The target was a plasmid stabilization protein from Verrucomicrobiae, possibly a single domain of it.

Target sequence: MTYEFHPAAEQEYADAAHWYEDQVEGLGGRFAAAIGQAVMSILKEPGRFQHLGDGLRVFRLNRWPYKLYYGYDQGGSHIRIVCVMHQKRQPEYWMERLRR

Starting nanobody, numbered sequentially along the chain: QVQLQESGGGLVQAGGSLRLSCAASGRTSILQGMGWFRQAPGKEREFVATIDLDEGKAYYTDSVKGRFTISRDNAKNTVYLQMNSLKPDDTAVYYCAAQLGPILGFSEAKYQKYWGQGTQVTVSS

Folding the sequences together gives this model.
Amino acid sequence: MTYEFHPAAEQEYADAAHWYEDQVEGLGGRFAAAIGQAVMSILKEPGRFQHLGDGLRVFRLNRWPYKLYYGYDQGGSHIRIVCVMHQKRQPEYWMERLRR
Amino acid sequence: QVQLQESGGGLVQAGGSLRLSCAASGRTSILQGMGWFRQAPGKEREFVATIDLDEGKAYYTDSVKGRFTISRDNAKNTVYLQMNSLKPDDTAVYYCAAQLGPILGFSEAKYQKYWGQGTQVTVSS
């Protein structure tokens, strides 16, 4: 099982971690650890989390105000993280990533 | 986001040892894994070793198990590859790679985004 971040999702992850680190020393590292645990959970059971249609799924981080949206084709061996999204945002702004 | 610089390559006789270093700079707080690939002339880049930067667990390709050791120094954002009992077949350009998420699947070179420039290791018979 392999995975990758969409370039825009990677930027969202990096920017969020940097922002948290600027607020409190060490907080960015804790956010990164939470993202890592979420990705591991997805890789272990990629079909377990809420399905939104067309292979798109969402993982909600516990104790952080973020969601991971990811693509997973049933029976596939690769996960694509398409968005690292703050829970108060709406998904329309990243839907074009699904076509690229 | 991240730049990688390898060092420590060179010419060594079979049976000898070398220690490679890879220093990471930039947004290093988000790195979760680092490791090494190598590419011999006329061959594809192949996985050598990786280490989880948080827990320190290491994984190796079979041909280097027992001879190579990967380790980390998180304070310096640096990983090391200690290469012992070197063989002529270990001759290659060694590349450092880094990953923002867990090291599961690290061995697939095509999914690695962050690479160093490479350092030559030549093992003479």

All structures and binding effects described here were predicted by computation, and none was measured.

## Variant 1: G33A

G33A added a methyl group to the binder's Gly33, a CDR1 residue with no consistent target contact. The variant ranked far worse than the starting design, which remained the baseline. Its placement on the target could not be modelled reliably. Glycine may have allowed a backbone shape or tight fit that alanine could not.

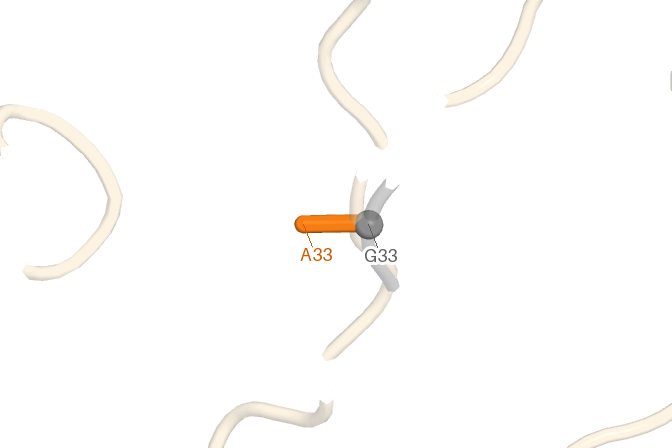
G33A laid onto the earlier pose, with no target residue near enough to draw; close-ups show old side chains in gray, new ones in orange and target residues in blue. Only one of the repeated predictions is pictured each time, with dashes for its possible hydrogen bonds; some don't hold up in repeat predictions, and the text doesn't count them.

## Variant 2: P102A+L104V

P102A+L104V shortened two CDR3 side chains. Pro102 had touched target Tyr3, Gly36, Val39 and Met40, with a backbone hydrogen bond to Tyr3, while Leu104 had met target Leu43. The pair was expected to hurt greatly, and no dependable binding geometry emerged. Smaller residues probably covered this hydrophobic patch poorly, although neither edit could be blamed individually.

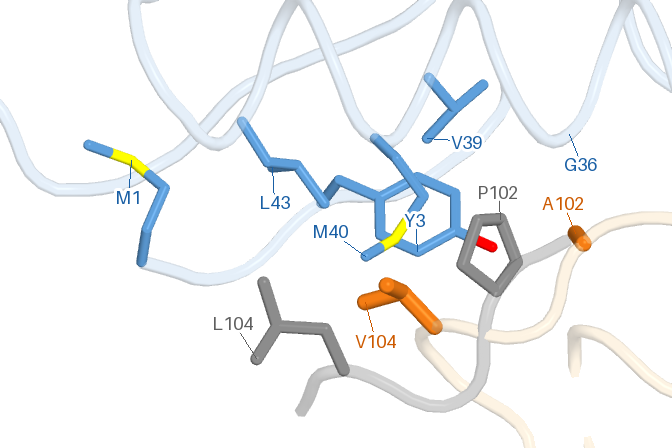
P102A+L104V with target Tyr3, Gly36, Val39, Met40 and Leu43.

## Variant 3: D54F+K113R

D54F+K113R changed CDR2 Asp54, which had no lasting target contact, and CDR3 Lys113, which lay against target Glu10 in a salt bridge. This variant was predicted to bind better and became the baseline. Phe54 rested on target Ala33. Arg113 kept the salt bridge and added a hydrogen bond to the backbone of target Phe5. The added nonpolar contact, arginine's greater hydrogen-bonding capacity, or both could have accounted for the gain.

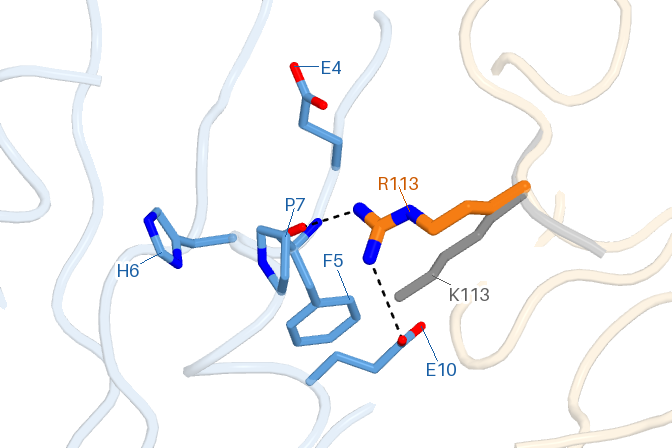
K113R with target Glu4, Phe5, His6, Pro7 and Glu10.

## Variant 4: Y111Q+R113H

In CDR3, Y111Q+R113H replaced Tyr111, which touched target Thr2 and His78, and Arg113, which bonded to target Glu10 and the Phe5 backbone. The combination ranked worse than the baseline. Gln111 touched target Tyr3 and hydrogen-bonded to its backbone, while His113 hydrogen-bonded to Glu10 without a salt bridge. Binder Arg27 also switched its salt bridge from target Asp15 to Asp22. Losing the charge at 113 was a plausible cause, but it was not isolated.

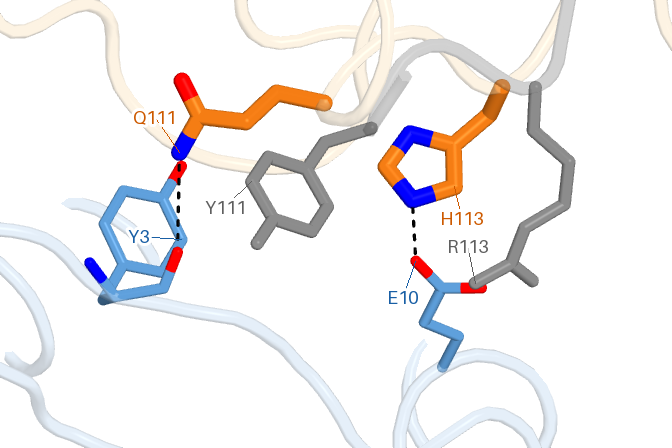
Y111Q+R113H with target Tyr3 and Glu10, the old binder laid onto the new pose.

## Variant 5: G101I

G101I placed a branched side chain on CDR3 Gly101, whose backbone had hydrogen-bonded to target Tyr3. Binding was predicted to be worse. Ile101 touched target Tyr3 and Phe5 but lost that bond, and the salt bridge from binder Arg27 to target Asp15 also disappeared. The extra bulk probably shifted the loop against the target's strand.

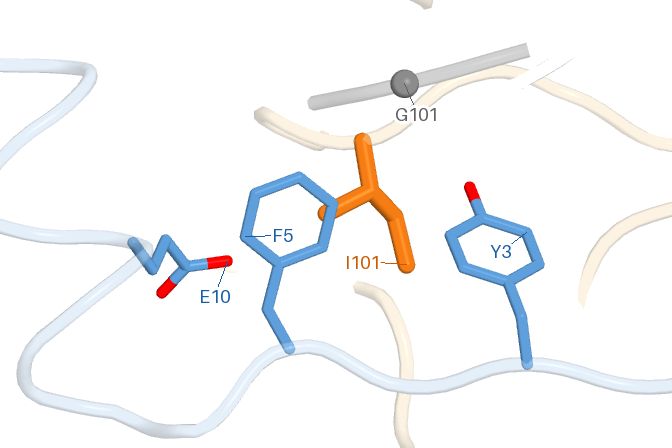
G101I with target Tyr3, Phe5 and Glu10.

## Variant 6: R27K

R27K kept the positive charge of CDR1 Arg27, which touched target Ala14 and formed a salt bridge with Asp15. The edit was expected to hurt. Lys27 preserved both interactions and reached target His18, but binder Leu100 and Arg113 lost hydrogen bonds to target Tyr13 and Phe5, respectively. The local contacts did not explain the decline.

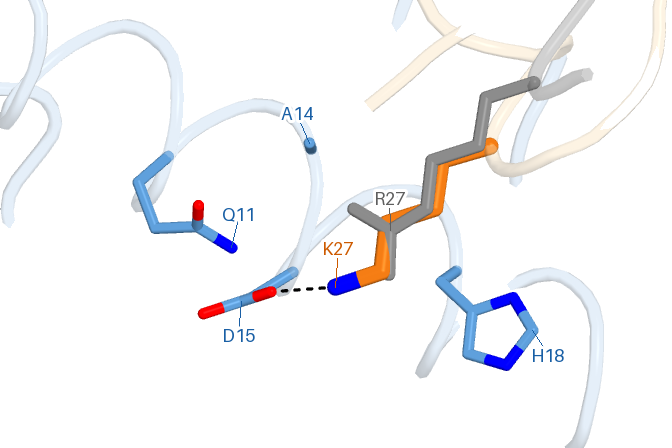
R27K with target Gln11, Ala14, Asp15 and His18.

## Variant 7: F54I

F54I exchanged the CDR2 aromatic ring that rested on target Ala33 for a smaller aliphatic group. The variant ranked worse. Ile54 made no persistent contact with the target, suggesting that hydrophobicity was insufficient without the reach of phenylalanine.

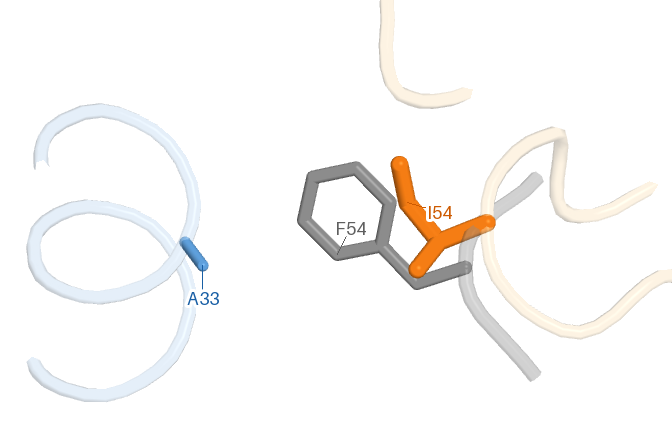
F54I with target Ala33.

## Variant 8: S29L

S29L enlarged CDR1 Ser29, which had only grazed target Gly29 and Ala32. The edit was expected to help and was carried forward into the baseline. Leu29 settled against target Ala17, Glu21, Gly28 and Gly29. These small helical residues, together with the nonpolar part of Glu21, apparently offered a hollow that leucine filled more completely than serine.

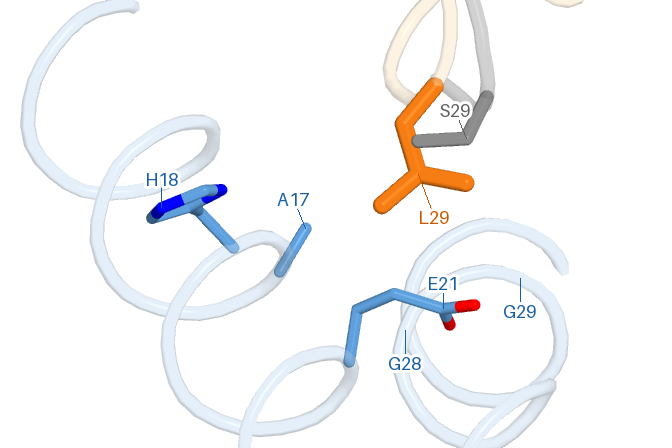
S29L with target Ala17, His18, Glu21, Gly28 and Gly29.

## Variant 9: G101I+P102A

G101I+P102A altered adjacent CDR3 residues. Both had made backbone hydrogen bonds to target Tyr3, and Pro102 had also covered target Tyr3, Gly36, Val39 and Met40. The result ranked far worse. Ile101 kept its backbone bond and took over the contacts with Tyr3, Gly36 and Val39, but Ala102 no longer engaged the target. Isoleucine seemed a poor stand-in for the rigid proline ring, though G101I had also ranked worse alone.

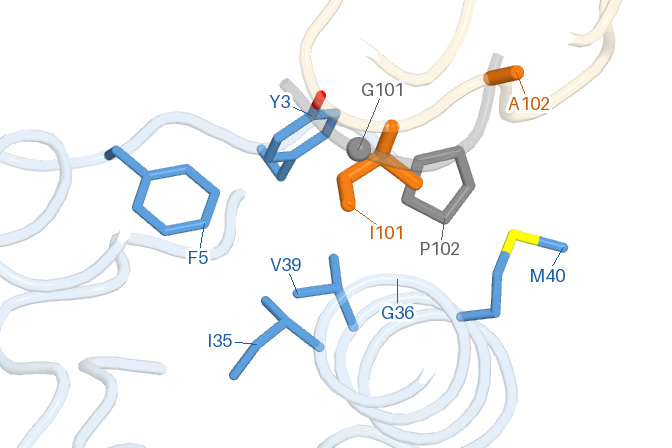
G101I+P102A with target Tyr3, Phe5, Gly36, Val39 and Met40.

## Variant 10: L29F

L29F introduced a ring where CDR1 Leu29 had met target Ala17, Glu21, Gly28 and Gly29. This variant was predicted to bind far worse. Phe29 only brushed target Ala17 and Ala32, and binder Arg113 lost its bond to the target Phe5 backbone. The ring was probably too large or inflexible for the hollow.

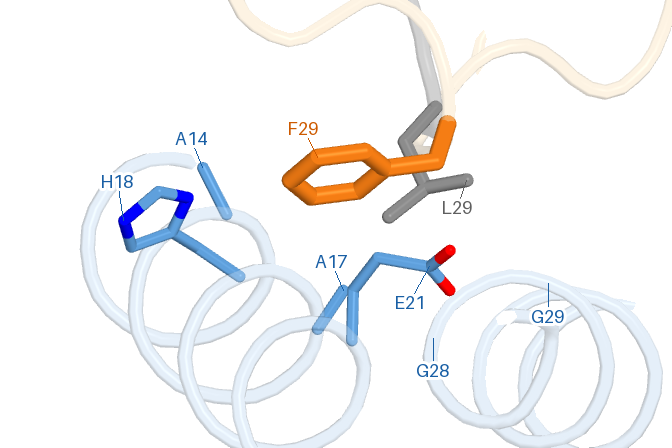
L29F with target Ala17, His18, Glu21, Gly28 and Gly29.

## Variant 11: Y111E

Y111E put an acidic residue in place of CDR3 Tyr111, which had touched target Thr2 and His78. The variant ranked better and became the baseline. Glu111 lay against target Tyr3, and binder Arg113 gained close contact with target Glu10. However, binder Pro102 lost its interactions with target Tyr3 and Gly36. Glu111 formed no salt bridge with the target, and the contacts gave no clear reason for the improvement.

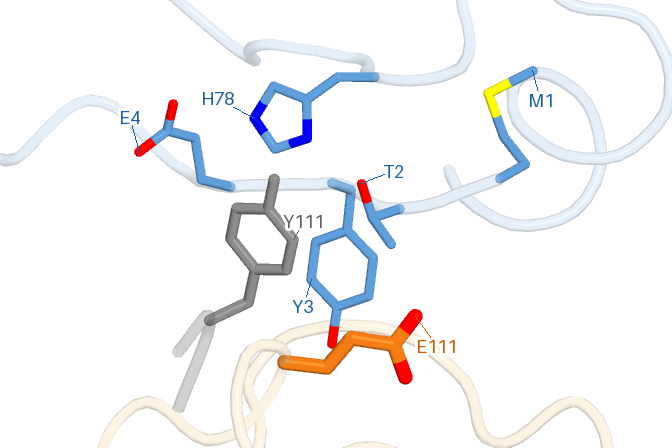
Y111E with target Met1, Thr2, Tyr3, Glu4 and His78.

## Variant 12: Y114N

Y114N shortened CDR3 Tyr114, which had hydrogen-bonded to target Glu10. The edit was expected to hurt severely. Asn114 held no regular target contact, and binder Leu100, Glu111 and Arg113 each lost contact surface, although Pro102 regained target Tyr3. Asparagine was probably too short to reach Glu10, and the missing ring may have supported neighboring residues.

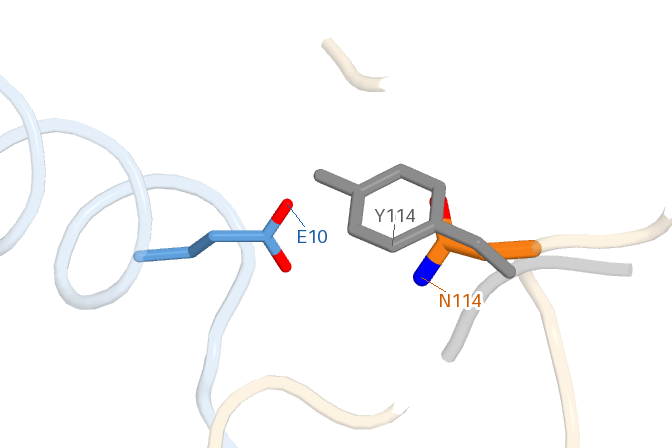
Y114N with target Glu10.

## Variant 13: I30V

I30V removed one carbon from CDR1 Ile30, which sat against target Tyr13 and Ala14 and made a backbone hydrogen bond to Tyr13. Predicted binding was worse than for the baseline. Val30 retained all these interactions, so no lost contact explained the result. The smaller side chain may have fitted less snugly.

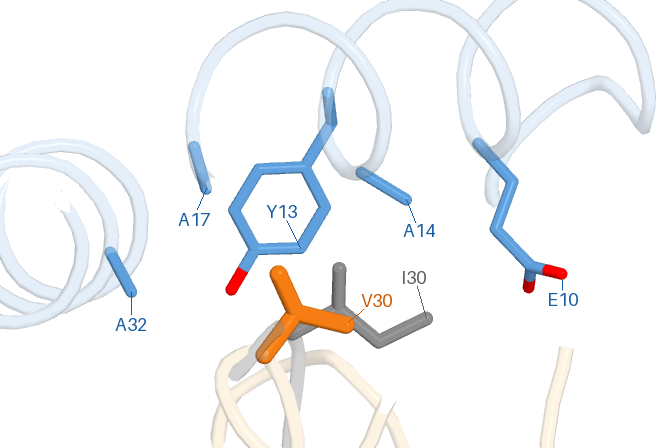
I30V with target Glu10, Tyr13, Ala14, Ala17 and Ala32.

## Variant 14: L100Y+R113K

L100Y+R113K changed two CDR3 residues near target Glu10. Leu100 had touched target Phe5 and Glu10, and Arg113 had lain against Glu10 in a salt bridge. Together the edits ranked far worse. Tyr100 kept Glu10 and made a backbone hydrogen bond to target Tyr13, but lost Phe5. Lys113 merely skimmed target Glu4 and Phe5. Because lysine had formed the salt bridge in the starting design, its loss here may have reflected crowding by Tyr100 or the earlier edits.

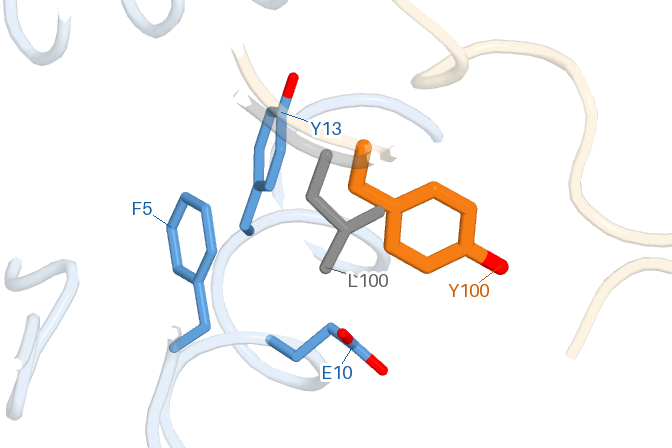
L100Y with target Phe5, Glu10 and Tyr13.

## Variant 15: L100Q+L104P

L100Q+L104P replaced two CDR3 leucines: Leu100, against target Phe5 and Glu10, and Leu104, against target Met40 and Leu43. The variant was predicted to bind much worse. Gln100 touched target Phe5 and Tyr13 but left Glu10, and Pro104 retained only Met40. A polar amide beside aromatic rings, reduced coverage of the helix, or proline's backbone constraint could each have contributed.

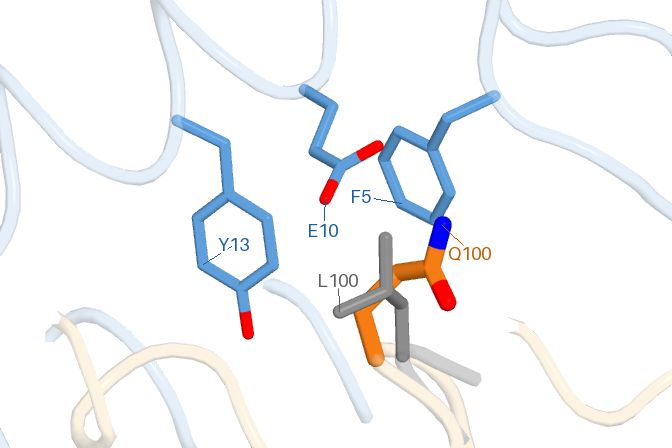
L100Q with target Phe5, Glu10 and Tyr13.

## Variant 16: L29Q

L29Q substituted a polar amide for CDR1 Leu29, which in this baseline touched target Ala17, His18, Glu21 and Gly28. It ranked far worse. Gln29 made only marginal contact with target Glu21 and Ala32, and binder Arg27 lost a hydrogen bond to the target Ala14 backbone. The hollow apparently offered little to compensate for removing an amide from water.

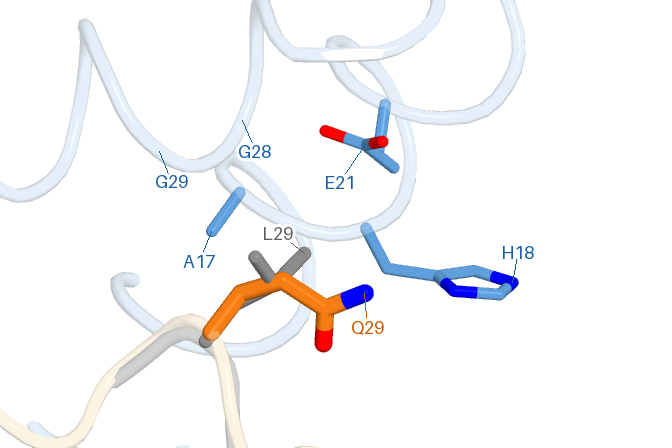
L29Q with target Ala17, His18, Glu21, Gly28 and Gly29.

## Variant 17: L100N+Y114W

In CDR3, L100N+Y114W replaced Leu100, which touched target Phe5 and Glu10, and Tyr114, which hydrogen-bonded to Glu10. A large loss of binding was predicted. Asn100 kept Phe5 and made its own hydrogen bond to Glu10, whereas Trp114 scarcely reached that residue. The new bond probably could not offset the loss of the leucine surface and tyrosine hydroxyl, whose separate effects remained unresolved.

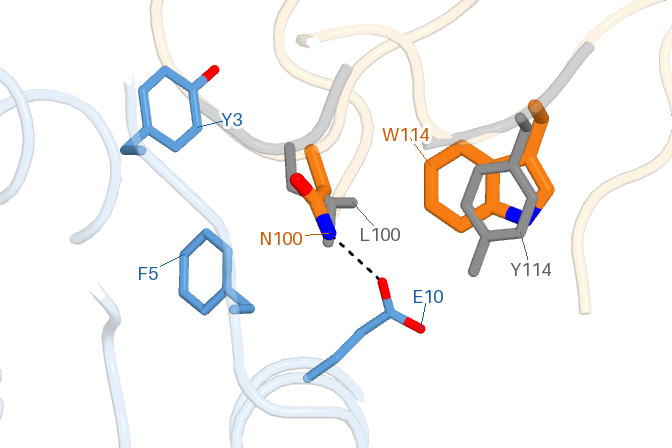
L100N+Y114W with target Tyr3, Phe5 and Glu10.

## Variant 18: L29N

L29N placed a short amide at CDR1 Leu29, beside target Ala17, His18, Glu21 and Gly28. The edit was expected to hurt, and the baseline was retained. Asn29 approached these residues only loosely, and binder Arg27 lost its close contact with target Ala14. Asparagine resembles leucine in shape, so the decline suggested that nonpolar character mattered as well as size.

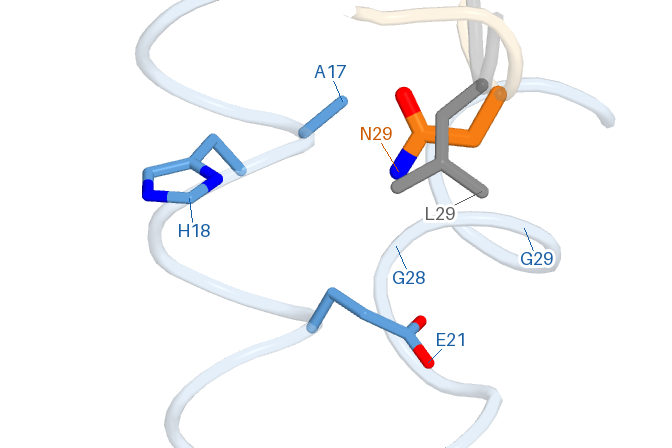
L29N with target Ala17, His18, Glu21, Gly28 and Gly29.

## Overall best design

Variant 11, carrying S29L+D54F+Y111E+K113R, was the best design. It ranked far better than the start, and its interface was predicted with confidence.

Final sequence: QVQLQESGGGLVQAGGSLRLSCAASGRTLILQGMGWFRQAPGKEREFVATIDLFEGKAYYTDSVKGRFTISRDNAKNTVYLQMNSLKPDDTAVYYCAAQLGPILGFSEAKEQRYWGQGTQVTVSS

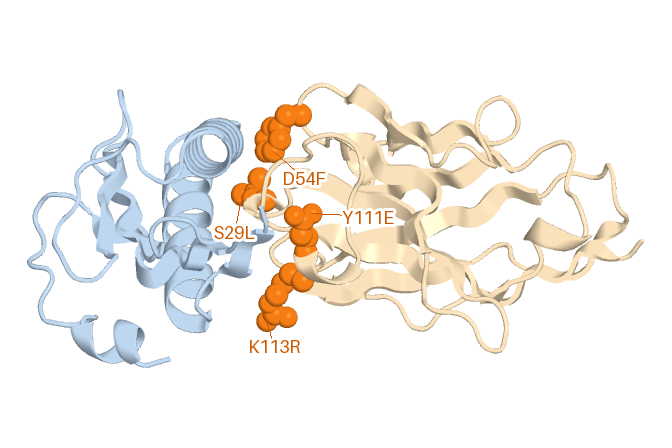
The final complex, with the target in pale blue, the binder in pale orange and side chains that differ from the start as orange spheres.

## What the predictions favored

Against the target's helices, the predictions favored nonpolar side chains of well-matched size. Binder position 29 suited leucine, which filled the hollow by target Ala17, His18, Glu21 and Gly28 better than serine, phenylalanine or either amide. Ile30 was preferred to valine against target Tyr13 and Ala14, and Phe54 to isoleucine against target Ala32 and Ala33. Binder Leu100 covered target Phe5, while Pro102 and Leu104 covered target Val39, Met40 and Leu43. Replacements at these three positions all ranked far worse, but were tested only in pairs.

The favored polar contacts centered on target Glu10, which received a salt bridge from binder Arg113 and a hydrogen bond from Tyr114. Binder Arg27 paired with target Asp15 and was preferred to lysine. Glutamate outranked tyrosine at binder position 111, for unclear reasons. Binder Gln1 and Gln32 hydrogen-bonded to target Gln11 and Tyr13, respectively, but were never varied.

The predictions argued against adding side chains at binder Gly33 or Gly101, putting an aromatic or polar residue at position 29, or giving up the binder's long hydrogen-bond donors to target Glu10.